A protein surface that mixes exposed aromatic and aliphatic side chains with charged and polar ones poses a double problem: a binder must cover the greasy groups without stranding their neighbours' hydrogen bonds. An ArsR family transcriptional regulator from a Thermoproteota archaeon presented such a site, built from helices and loops, to an antibody Fv. All structures and binding outcomes described here were computed rather than measured.

Target sequence: MEEDKEAAEVFQALASEVRIRIVKSLKEGPKTWSELMFSLKVNPKILDESLKKLIKAGVVVKEKNKYRLTDLGDYILQIITPIAELAITVINSFLYGLTSTKKKEQSK

Starting Fv: VH: DVQLQQSGAELVRPGASVKLSCKASGYTSTSYIMHWVKQTPVHGLEWIGAIDTLDGASAYSQKFKGKATKTADKSSSTAYMELRSLTSEDSAVYYCTISLPQGIHLQYWGQGTLVTVSS VL: DIVMTQSPKSMSMSVGERVTLSCKASENIRNFLSWYQQKPEQSPKLLIYGASTRHTGVPDRFTGSGSATDFTLTLSSVQAEDLADYYCGQDYMALNTFGAGTKLELK

Co-folded model of the target and the binder:
């Protein structure tokens, strides 16, 4: 379906630590290319490729010499933050459970 | 061809400040990144920081924050670096160097400025 | 911080010999490594960027190779004008860091 293809493109654009960091940085406000490069400490080639993917997905837009989040980009960031926090909590609970299980086995 | 002309050697006293300059010529692009590099026999080459001459965005090595301040004048194609509170540890040759938008490797280097801090 | 480690610290050779210089990064820097040459009383000069791409005007006898953490600069046949200090530098992070250098001397 066309909607499924569009959703996949957005998720693919965010399947990168660098691209997530760019989106989080732009939440603070519009930034120039060099402001992004220096603050994120990313190589120019990686930054250019990342920005192209975010723009193609409709997450970021370039206006004159600055990049900013679109409404979609801002909304997606609001969604992924609590999902990431929940995932970390679940993973930590699973790892705690594994260590507790091993401790019970050894004490027998 | 791109040429970087740096200001002349400096002999200064401990506690003083010095302002070094670097003028670019032969470069036609309006956007480049000016870097500063310190060289001593003990530490070799140390990156100090960089500034985008178009929009003033800058970064400093953590070691040089508070020691070095960079500015640029677009109209004269000149970048400046001020070193403050000088000590003998600041005695070095200081280079300006340019990276172009395609990368951050240091393509063109100035002739260097010797700073000697002496009591 | 990414630490760049160069070896050897110095090397003596005769004209015409093949020379290999080593540069190791403390982290994977992909191919974002450059080599610089500094002749006595001169400023550094870019030789190679992207691990293996020669900068304009650099002779073919200079060859860069490697990726990730291990990089080499090879001179296939050393000339007298190649006496210099050689530095590697990483530009994977937008902040440059350099190795301590290798001094190349004639016997």
């Amino acid at each position: 379906m066309e909607e499924d293809k569009e959703a996949a493109e957005v998720f693919q654009a965010l399947a990168s630590e660098v691209r997530i960091r760019i989106v989080k940085s732009l939440k603070e406000g519009p930034k120039t290319w060099s402001e992004l490069m220096f603050s994120l400490k990313v190589n120019p080639k990686i930054l250019d490729e990342s920005l192209k993917k975010l723009i193609k997905a409709g997450v970021v837009v370039k206006e004159k010499n600055k990049y900013r989040l679109t409404d979609l980009g801002d909304y997606i960031l609001q969604i992924i933050t609590p999902i990431a926090e929940l995932a970390i909590t679940v993973i930590n609970s699973f790892l705690y459970g594994l260590t507790s299980t091993k401790k019970k086995e050894q004490s027998k | 061809d791109v040429q970087l002309q740096q200001s002349g050697a400096e002999l200064v006293r401990p506690g003083a400040s010095v302002k070094l300059s670097c003028k670019a010529s032969g470069y036609t692009s309006t956007s480049y990144i000016m870097h500063w590099v310190k060289q001593t026999p003990v530490h070799g080459l140390e990156w100090i920081g960089a500034i985008d001459t178009l929009d003033g965005a800058s970064a400093y090595s953590q070691k040089f924050k508070g020691k070095a301040t960079k500015t640029a004048d677009k109209s004269s194609s000149t970048a400046y670096m001020e070193l403050r509170s000088l000590t003998s540890e600041d005695s070095a040759v200081y280079y300006c160097t340019i990276s172009l938008p395609q990368g951050i490797h240091l393509q063109y280097w100035g002739q260097g400025t010797l700073v000697t801090v002496s009591s | 911080d990414i630490v760049m480690t160069q070896s050897p610290k110095s090397m003596s050779m005769s004209v015409g010999e093949r020379v290999t210089l080593s540069c190791k990064a403390s982290e994977n820097i992909r191919n974002f490594l450059s080599w610089y040459q500094q002749k006595p009383e001169q400023s550094p000069k870019l030789l190679i960027y992207g691990a293996s791409t020669r900068h304009t005007g650099v002779p073919d006898r200079f060859t860069g190779s490697g990726s990730a953490t291990d990089f080499t600069l090879t001179l296939s046949s050393v000339q007298a004008e190649d006496l210099a200090d050689y530095y590697c530098g990483q530009d994977y992070m937008a902040l440059n860091t350099f190795g301590a250098g290798t001094k190349l001397e004639l016997k």

Numbering is sequential along each chain. Antibody residues are marked heavy or light, and all others belong to the target. The starting Fv served as the first lead.

Trial 1 combined heavy S58D + light Y92P + light M93T. Heavy Ser58 had grazed Phe38 and light Met93 had grazed Lys41, while light Tyr92 lay against Ile46 and shared a backbone hydrogen bond with Asn43. The predicted effect on binding was an impairment. No reliable pose emerged; proline, which lacks an amide hydrogen and restricts the backbone, may have disturbed the pairing with Asn43.

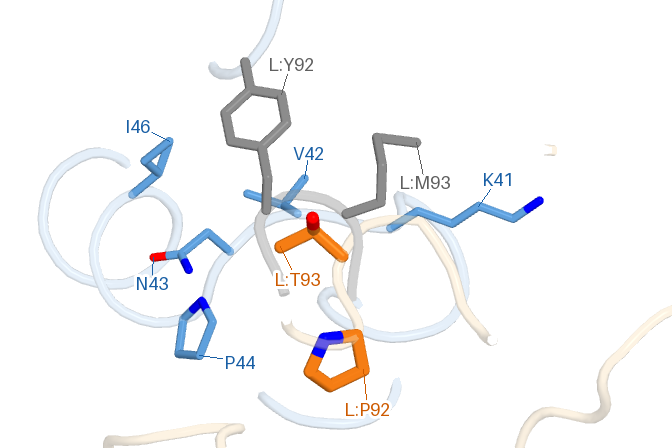
Light M93T and Y92P beside target Lys41, Asn43 and Ile46, with old side chains gray, new ones orange and target residues blue. Here and below, any dashes link polar atoms that lie close in one sampled model; the text goes by what most predictions agree on, which may be fewer bonds.

Trial 2 made heavy D52E + light F32Y + light A94E. Heavy Asp52 had hydrogen-bonded to Ser34, light Phe32 had touched Asn43 and Ile46, and light Ala94 had met Lys41 and Val42. Introduced into the current lead, the changes produced a loss in modelled binding. The complex was too uncertain to show which was responsible.

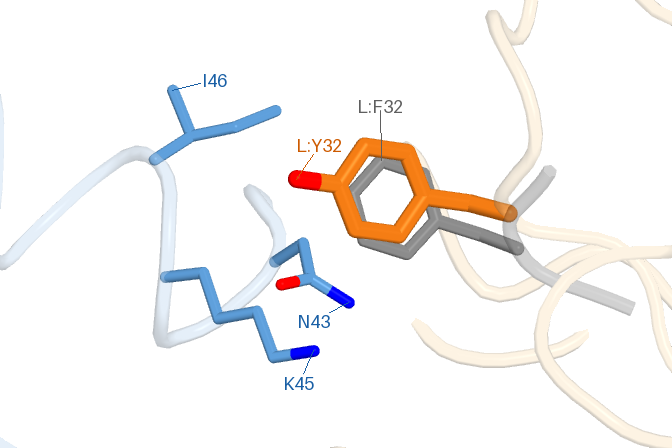
Light F32Y with target Asn43, Lys45 and Ile46.

Trial 3 assessed heavy D55E, lengthening a CDR-H2 residue that touched and hydrogen-bonded to Thr32. The computed verdict was neutral, and the lead stood. Glutamate kept both interactions while some light-chain contacts shifted, suggesting that either carboxylate could reach Thr32.

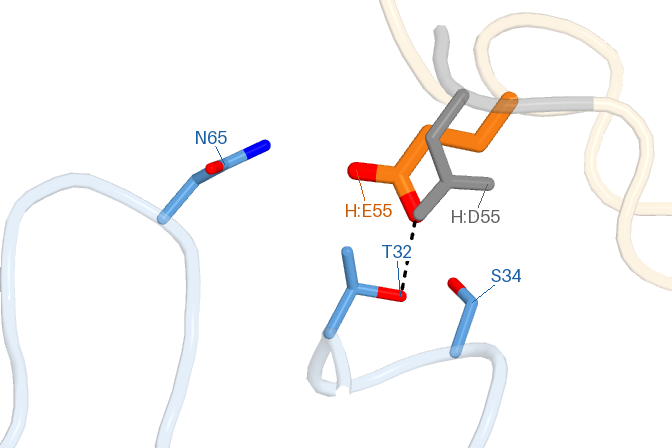
Heavy D55E with target Thr32, Ser34 and Asn65.

Trial 4 joined heavy D52E + heavy P101F + light D91F. Heavy Asp52 had bonded to Ser34, heavy Pro101 had brushed Trp33 and Pro44, and light Asp91 had made a backbone hydrogen bond to Asn43. A large impairment of binding was predicted. No dependable pose was found, so crowding by the new rings remained a conjecture.

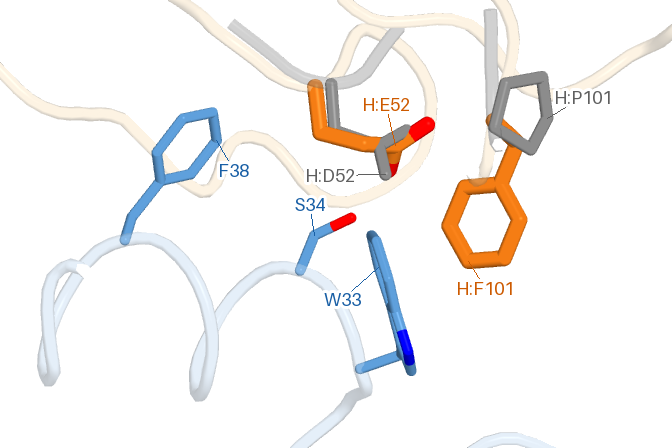
Heavy D52E and P101F with target Trp33, Ser34 and Phe38.

Trial 5 comprised heavy A57V + light F32Y + light N96Y. Heavy Ala57 had rested against Ser34, Glu35 and Phe38, and light Phe32 against Asn43 and Ile46; light Asn96 had no steady partner. In the current lead, this set caused a large loss in expected binding. All three side chains grew, but the unsettled model offered no explanation.

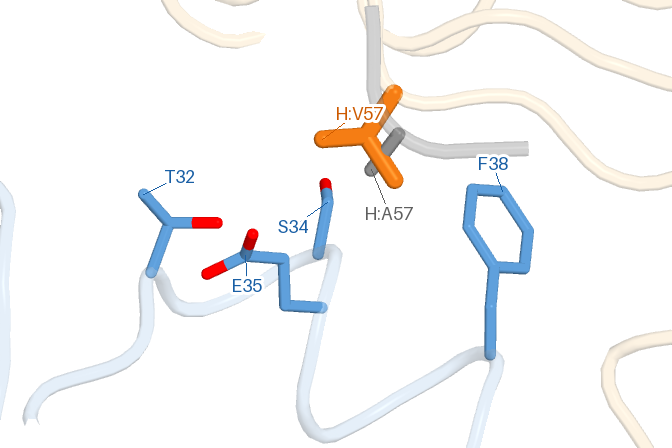
Heavy A57V with target Ser34, Glu35 and Phe38.

Trial 6 examined light D91N, neutralizing the CDR-L3 aspartate that made a backbone bond to Asn43. The computed verdict was a loss. The asparagine only skimmed Asn43, and heavy Ile104 left Met37. The carboxylate may have helped indirectly, through its charge or the shape of the loop.

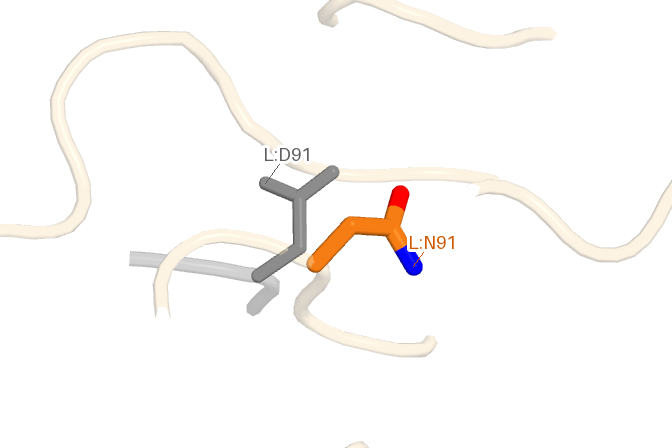
Light D91N, with no target residue near enough to draw.

Trial 7 introduced heavy A50F + heavy D52L + heavy P101N. Heavy Ala50 had sat against Phe38, heavy Asp52 had bonded to Ser34, and heavy Pro101 had grazed Trp33 and Pro44. The predicted effect was a severe impairment. The Fv could not be placed with confidence; plausibly the new ring crowded Phe38, while leucine could not replace the side-chain hydrogen bond.

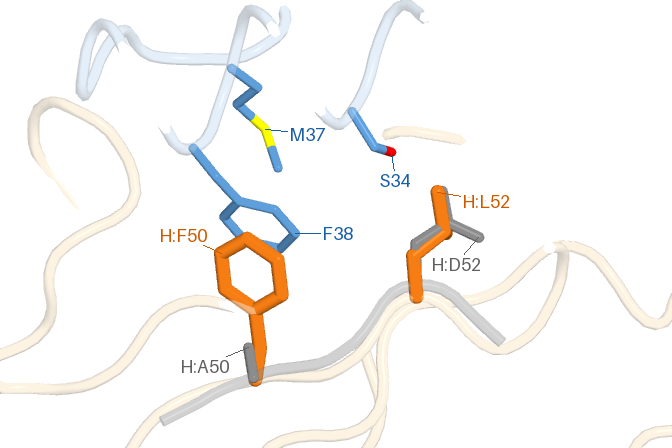
Heavy D52L and A50F, laid onto the earlier design's pose, with target Ser34, Met37 and Phe38.

Trial 8 used heavy S31N + heavy A57V + light F32Y. Heavy Ser31 had no stable contact, heavy Ala57 had touched Ser34, Glu35 and Phe38, and light Phe32 had touched Asn43 and Ile46. Placed in the current lead, the changes reduced modelled binding. Contacts at these positions were unchanged, but heavy Ile33 lost Phe38 and heavy Ile104 lost Met37, hinting at looser coverage of the hydrophobic patch.

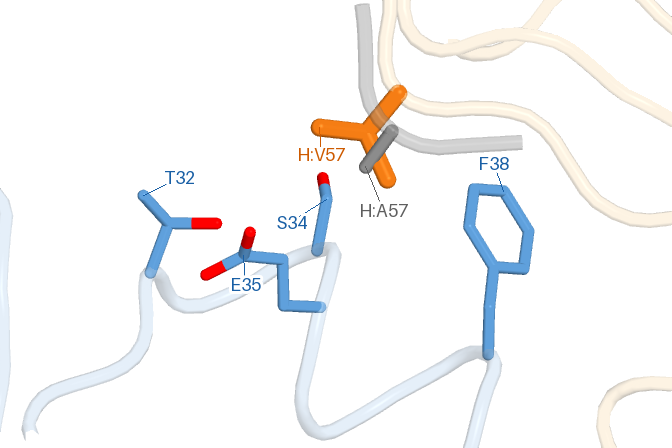
Heavy A57V among target Thr32, Ser34, Glu35 and Phe38.

Trial 9 evaluated heavy I33Y + heavy A50P + heavy D52S. Heavy Ile33 had covered Met37 and Phe38, heavy Ala50 had met Phe38, and heavy Asp52 had bonded to Ser34. The computed verdict was a loss. No trustworthy pose resulted, perhaps because the surface receiving this target helix was reshaped in several places at once.

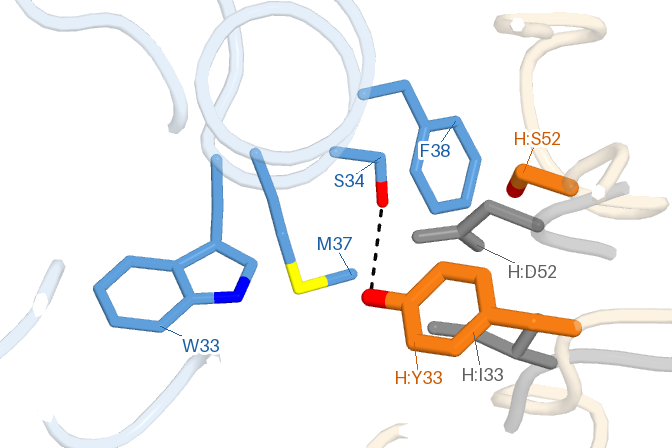
Heavy I33Y and D52S with target Trp33, Ser34, Met37 and Phe38.

Trial 10 combined heavy S58D + heavy P101K + light M93Q. Heavy Ser58 had lightly touched Phe38, as heavy Pro101 had Trp33 and Pro44, and light Met93 had Lys41. The predicted effect was an improvement, and the variant became the current lead. Heavy Lys101 now lay against Trp33, while the other two contacts stayed marginal. Lysine's long chain and positive charge suit an indole ring and may explain the gain, although no trial isolated this change.

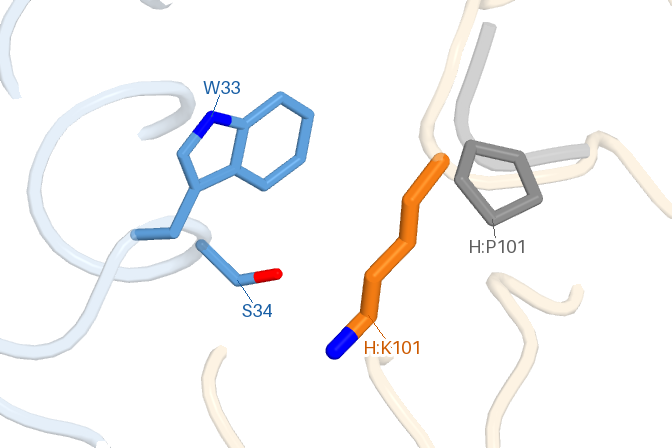
Heavy P101K with target Trp33 and Ser34.

Trial 11 made heavy A57L + heavy Q102E + light Y92T. Heavy Ala57 had contacted Ser34, Glu35 and Phe38, heavy Gln102 had brushed Pro44 and Lys45, and light Tyr92 had leaned on Ile46. Added to the current lead, the changes produced a large loss in predicted binding. The pose was unresolved; leucine may have been too bulky, or threonine too small to cover Ile46.

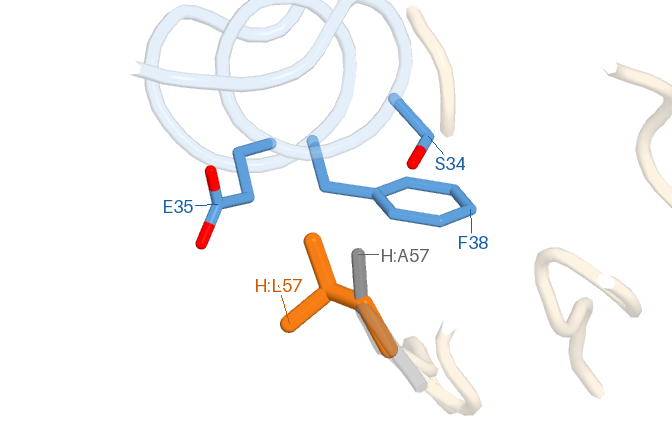
Heavy A57L with target Ser34, Glu35 and Phe38.

Trial 12 assessed heavy A57V + heavy I104T + light A94M. Heavy Ala57 had touched Ser34, Glu35 and Phe38, and heavy Ile104 had touched Met37 and Pro44; in this lead, light Ala94 scarcely reached Met37, Phe38 and Lys41. The computed verdict was a gain, and all three changes were carried forward.

Light Met94 settled against those same residues and formed a backbone-to-backbone hydrogen bond with Lys41. Heavy Thr104 met Asn43, Pro44 and Lys45, and heavy Val57 kept alanine's partners. Elsewhere, light Arg30 gained a salt bridge with Glu49, light Tyr92 a backbone bond to Asn43, and heavy Asp52 a contact with Phe38, while heavy Asp55 released Thr32. Flexible methionine plausibly filled space beside the hydrophobic patch as threonine suited the polar stretch, but the credit could not be divided.

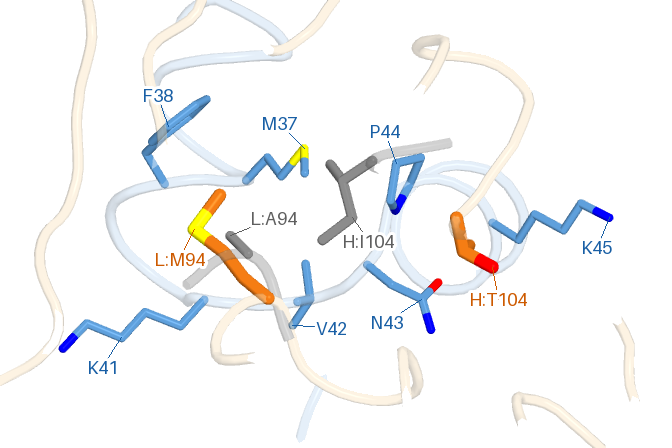
Light A94M and heavy I104T with target Met37, Phe38 and Lys41 through Lys45.

Trial 13 introduced light L95P at a residue with no steady target contact in the current lead. The predicted effect was an improvement, and the change was kept. Proline made no steady contact either, and heavy Asp52 lost Phe38, so contacts did not explain the result. The ring may have stiffened CDR-L3 next to light Met94.

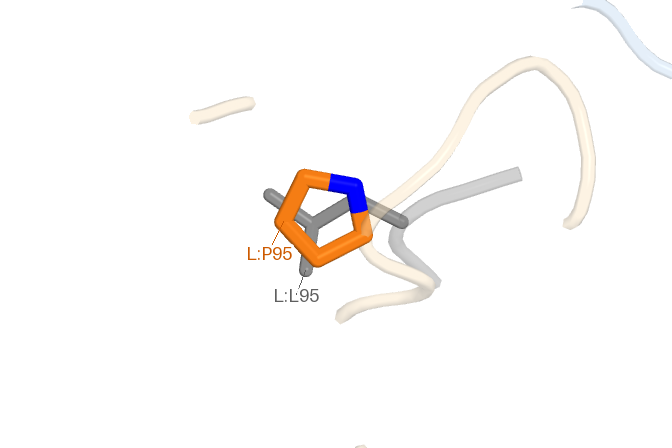
Light L95P, with no target residue near enough to draw.

Trial 14 joined heavy T104H + light D91H + light M94V. Heavy Thr104 had touched Asn43, light Asp91 had made its backbone bond there, and light Met94 had spanned Met37, Phe38 and Lys41, bonding to the last. Built into the current lead, the set sharply lowered expected binding. No credible pose remained; valine may have lacked methionine's reach, or the histidines may have crowded Asn43.

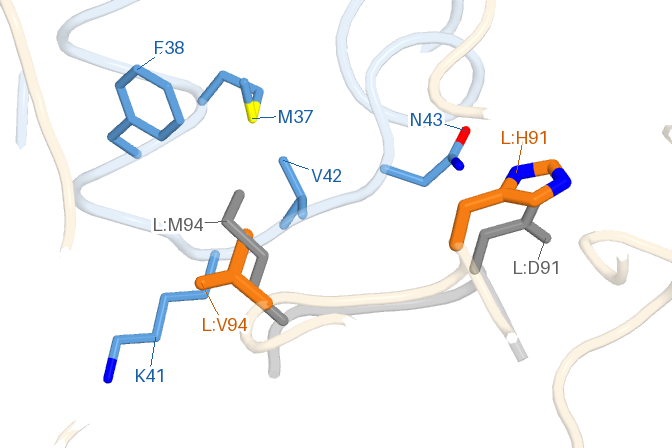
Light M94V and D91H with target Met37, Phe38, Lys41 and Asn43.

Trial 15 examined heavy D55G + heavy K101R + light D91V. Heavy Asp55 had grazed Thr32 and Ser34, heavy Lys101 had rested on Trp33, and light Asp91 had made its backbone bond to Asn43. The computed verdict was a large loss. Heavy Gly55 had no steady contact, yet heavy Arg101 kept Trp33 and added a hydrogen bond to Ser34, and heavy Asp52 regained Phe38. Light Val91 retained the backbone bond to Asn43, but light Tyr92 lost its own, again suggesting an indirect role for light Asp91.

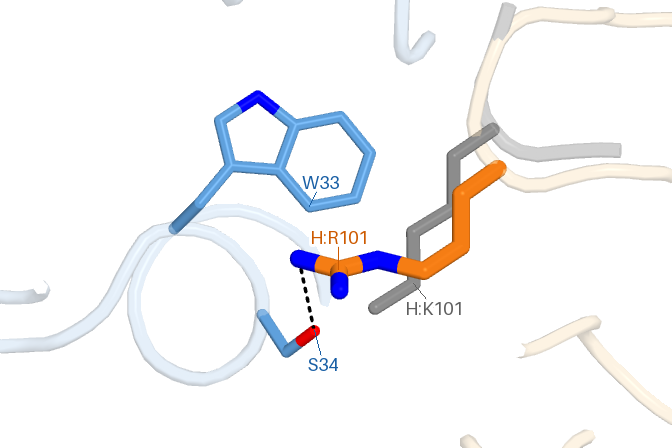
Heavy K101R with target Trp33 and Ser34.

The best design was the lead from trial 13, carrying heavy A57V + S58D + P101K + I104T and light M93Q + A94M + L95P. It was predicted to bind far better than the starting Fv, with a confidently modelled interface.

Final Fv: VH: DVQLQQSGAELVRPGASVKLSCKASGYTSTSYIMHWVKQTPVHGLEWIGAIDTLDGVDAYSQKFKGKATKTADKSSSTAYMELRSLTSEDSAVYYCTISLKQGTHLQYWGQGTLVTVSS VL: DIVMTQSPKSMSMSVGERVTLSCKASENIRNFLSWYQQKPEQSPKLLIYGASTRHTGVPDRFTGSGSATDFTLTLSSVQAEDLADYYCGQDYQMPNTFGAGTKLELK

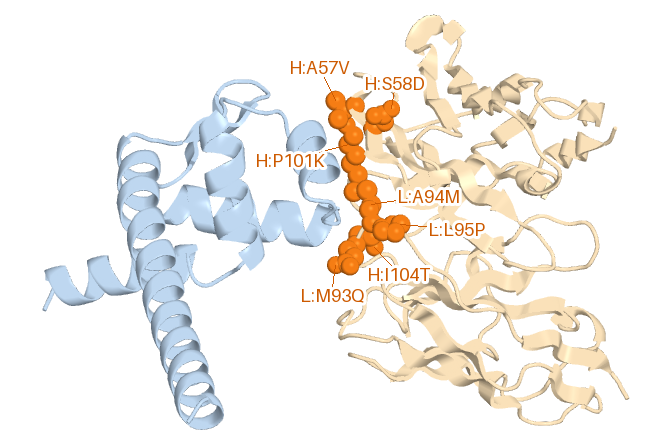
The whole final complex, with the target pale blue, the Fv pale orange and side chains that differ from the start as orange spheres.

Overall, the predictions favored a nonpolar cradle for Met37 and Phe38: heavy Ile33 and a long, flexible light Met94 against both, with compact heavy Ala50, Val57 and Ala59 around Phe38. Beside it, they favored a hydrogen bond from heavy Asp52 to Ser34 and the long chain of heavy Lys101 against Trp33. Asn43 was held by backbone bonds from light Asp91 and Tyr92 and flanked by a small, polar heavy Thr104. The rings of light Phe32 and Tyr92 covered Ile46, light Arg30 paired with Glu49, and proline was preferred at light 95.

The predictions argued against replacing light Asp91, even with asparagine. Every variant that replaced heavy Ala50, heavy Asp52, light Phe32 or light Tyr92 also fared worse, although those changes always came with others. Heavy A57V appeared in both losses and a gain, so its own worth remained open. Combinations that added aromatic bulk were disfavored, whereas the favored ones firmed up marginal contacts and left the hydrogen-bonding partners of Ser34 and Asn43 in place.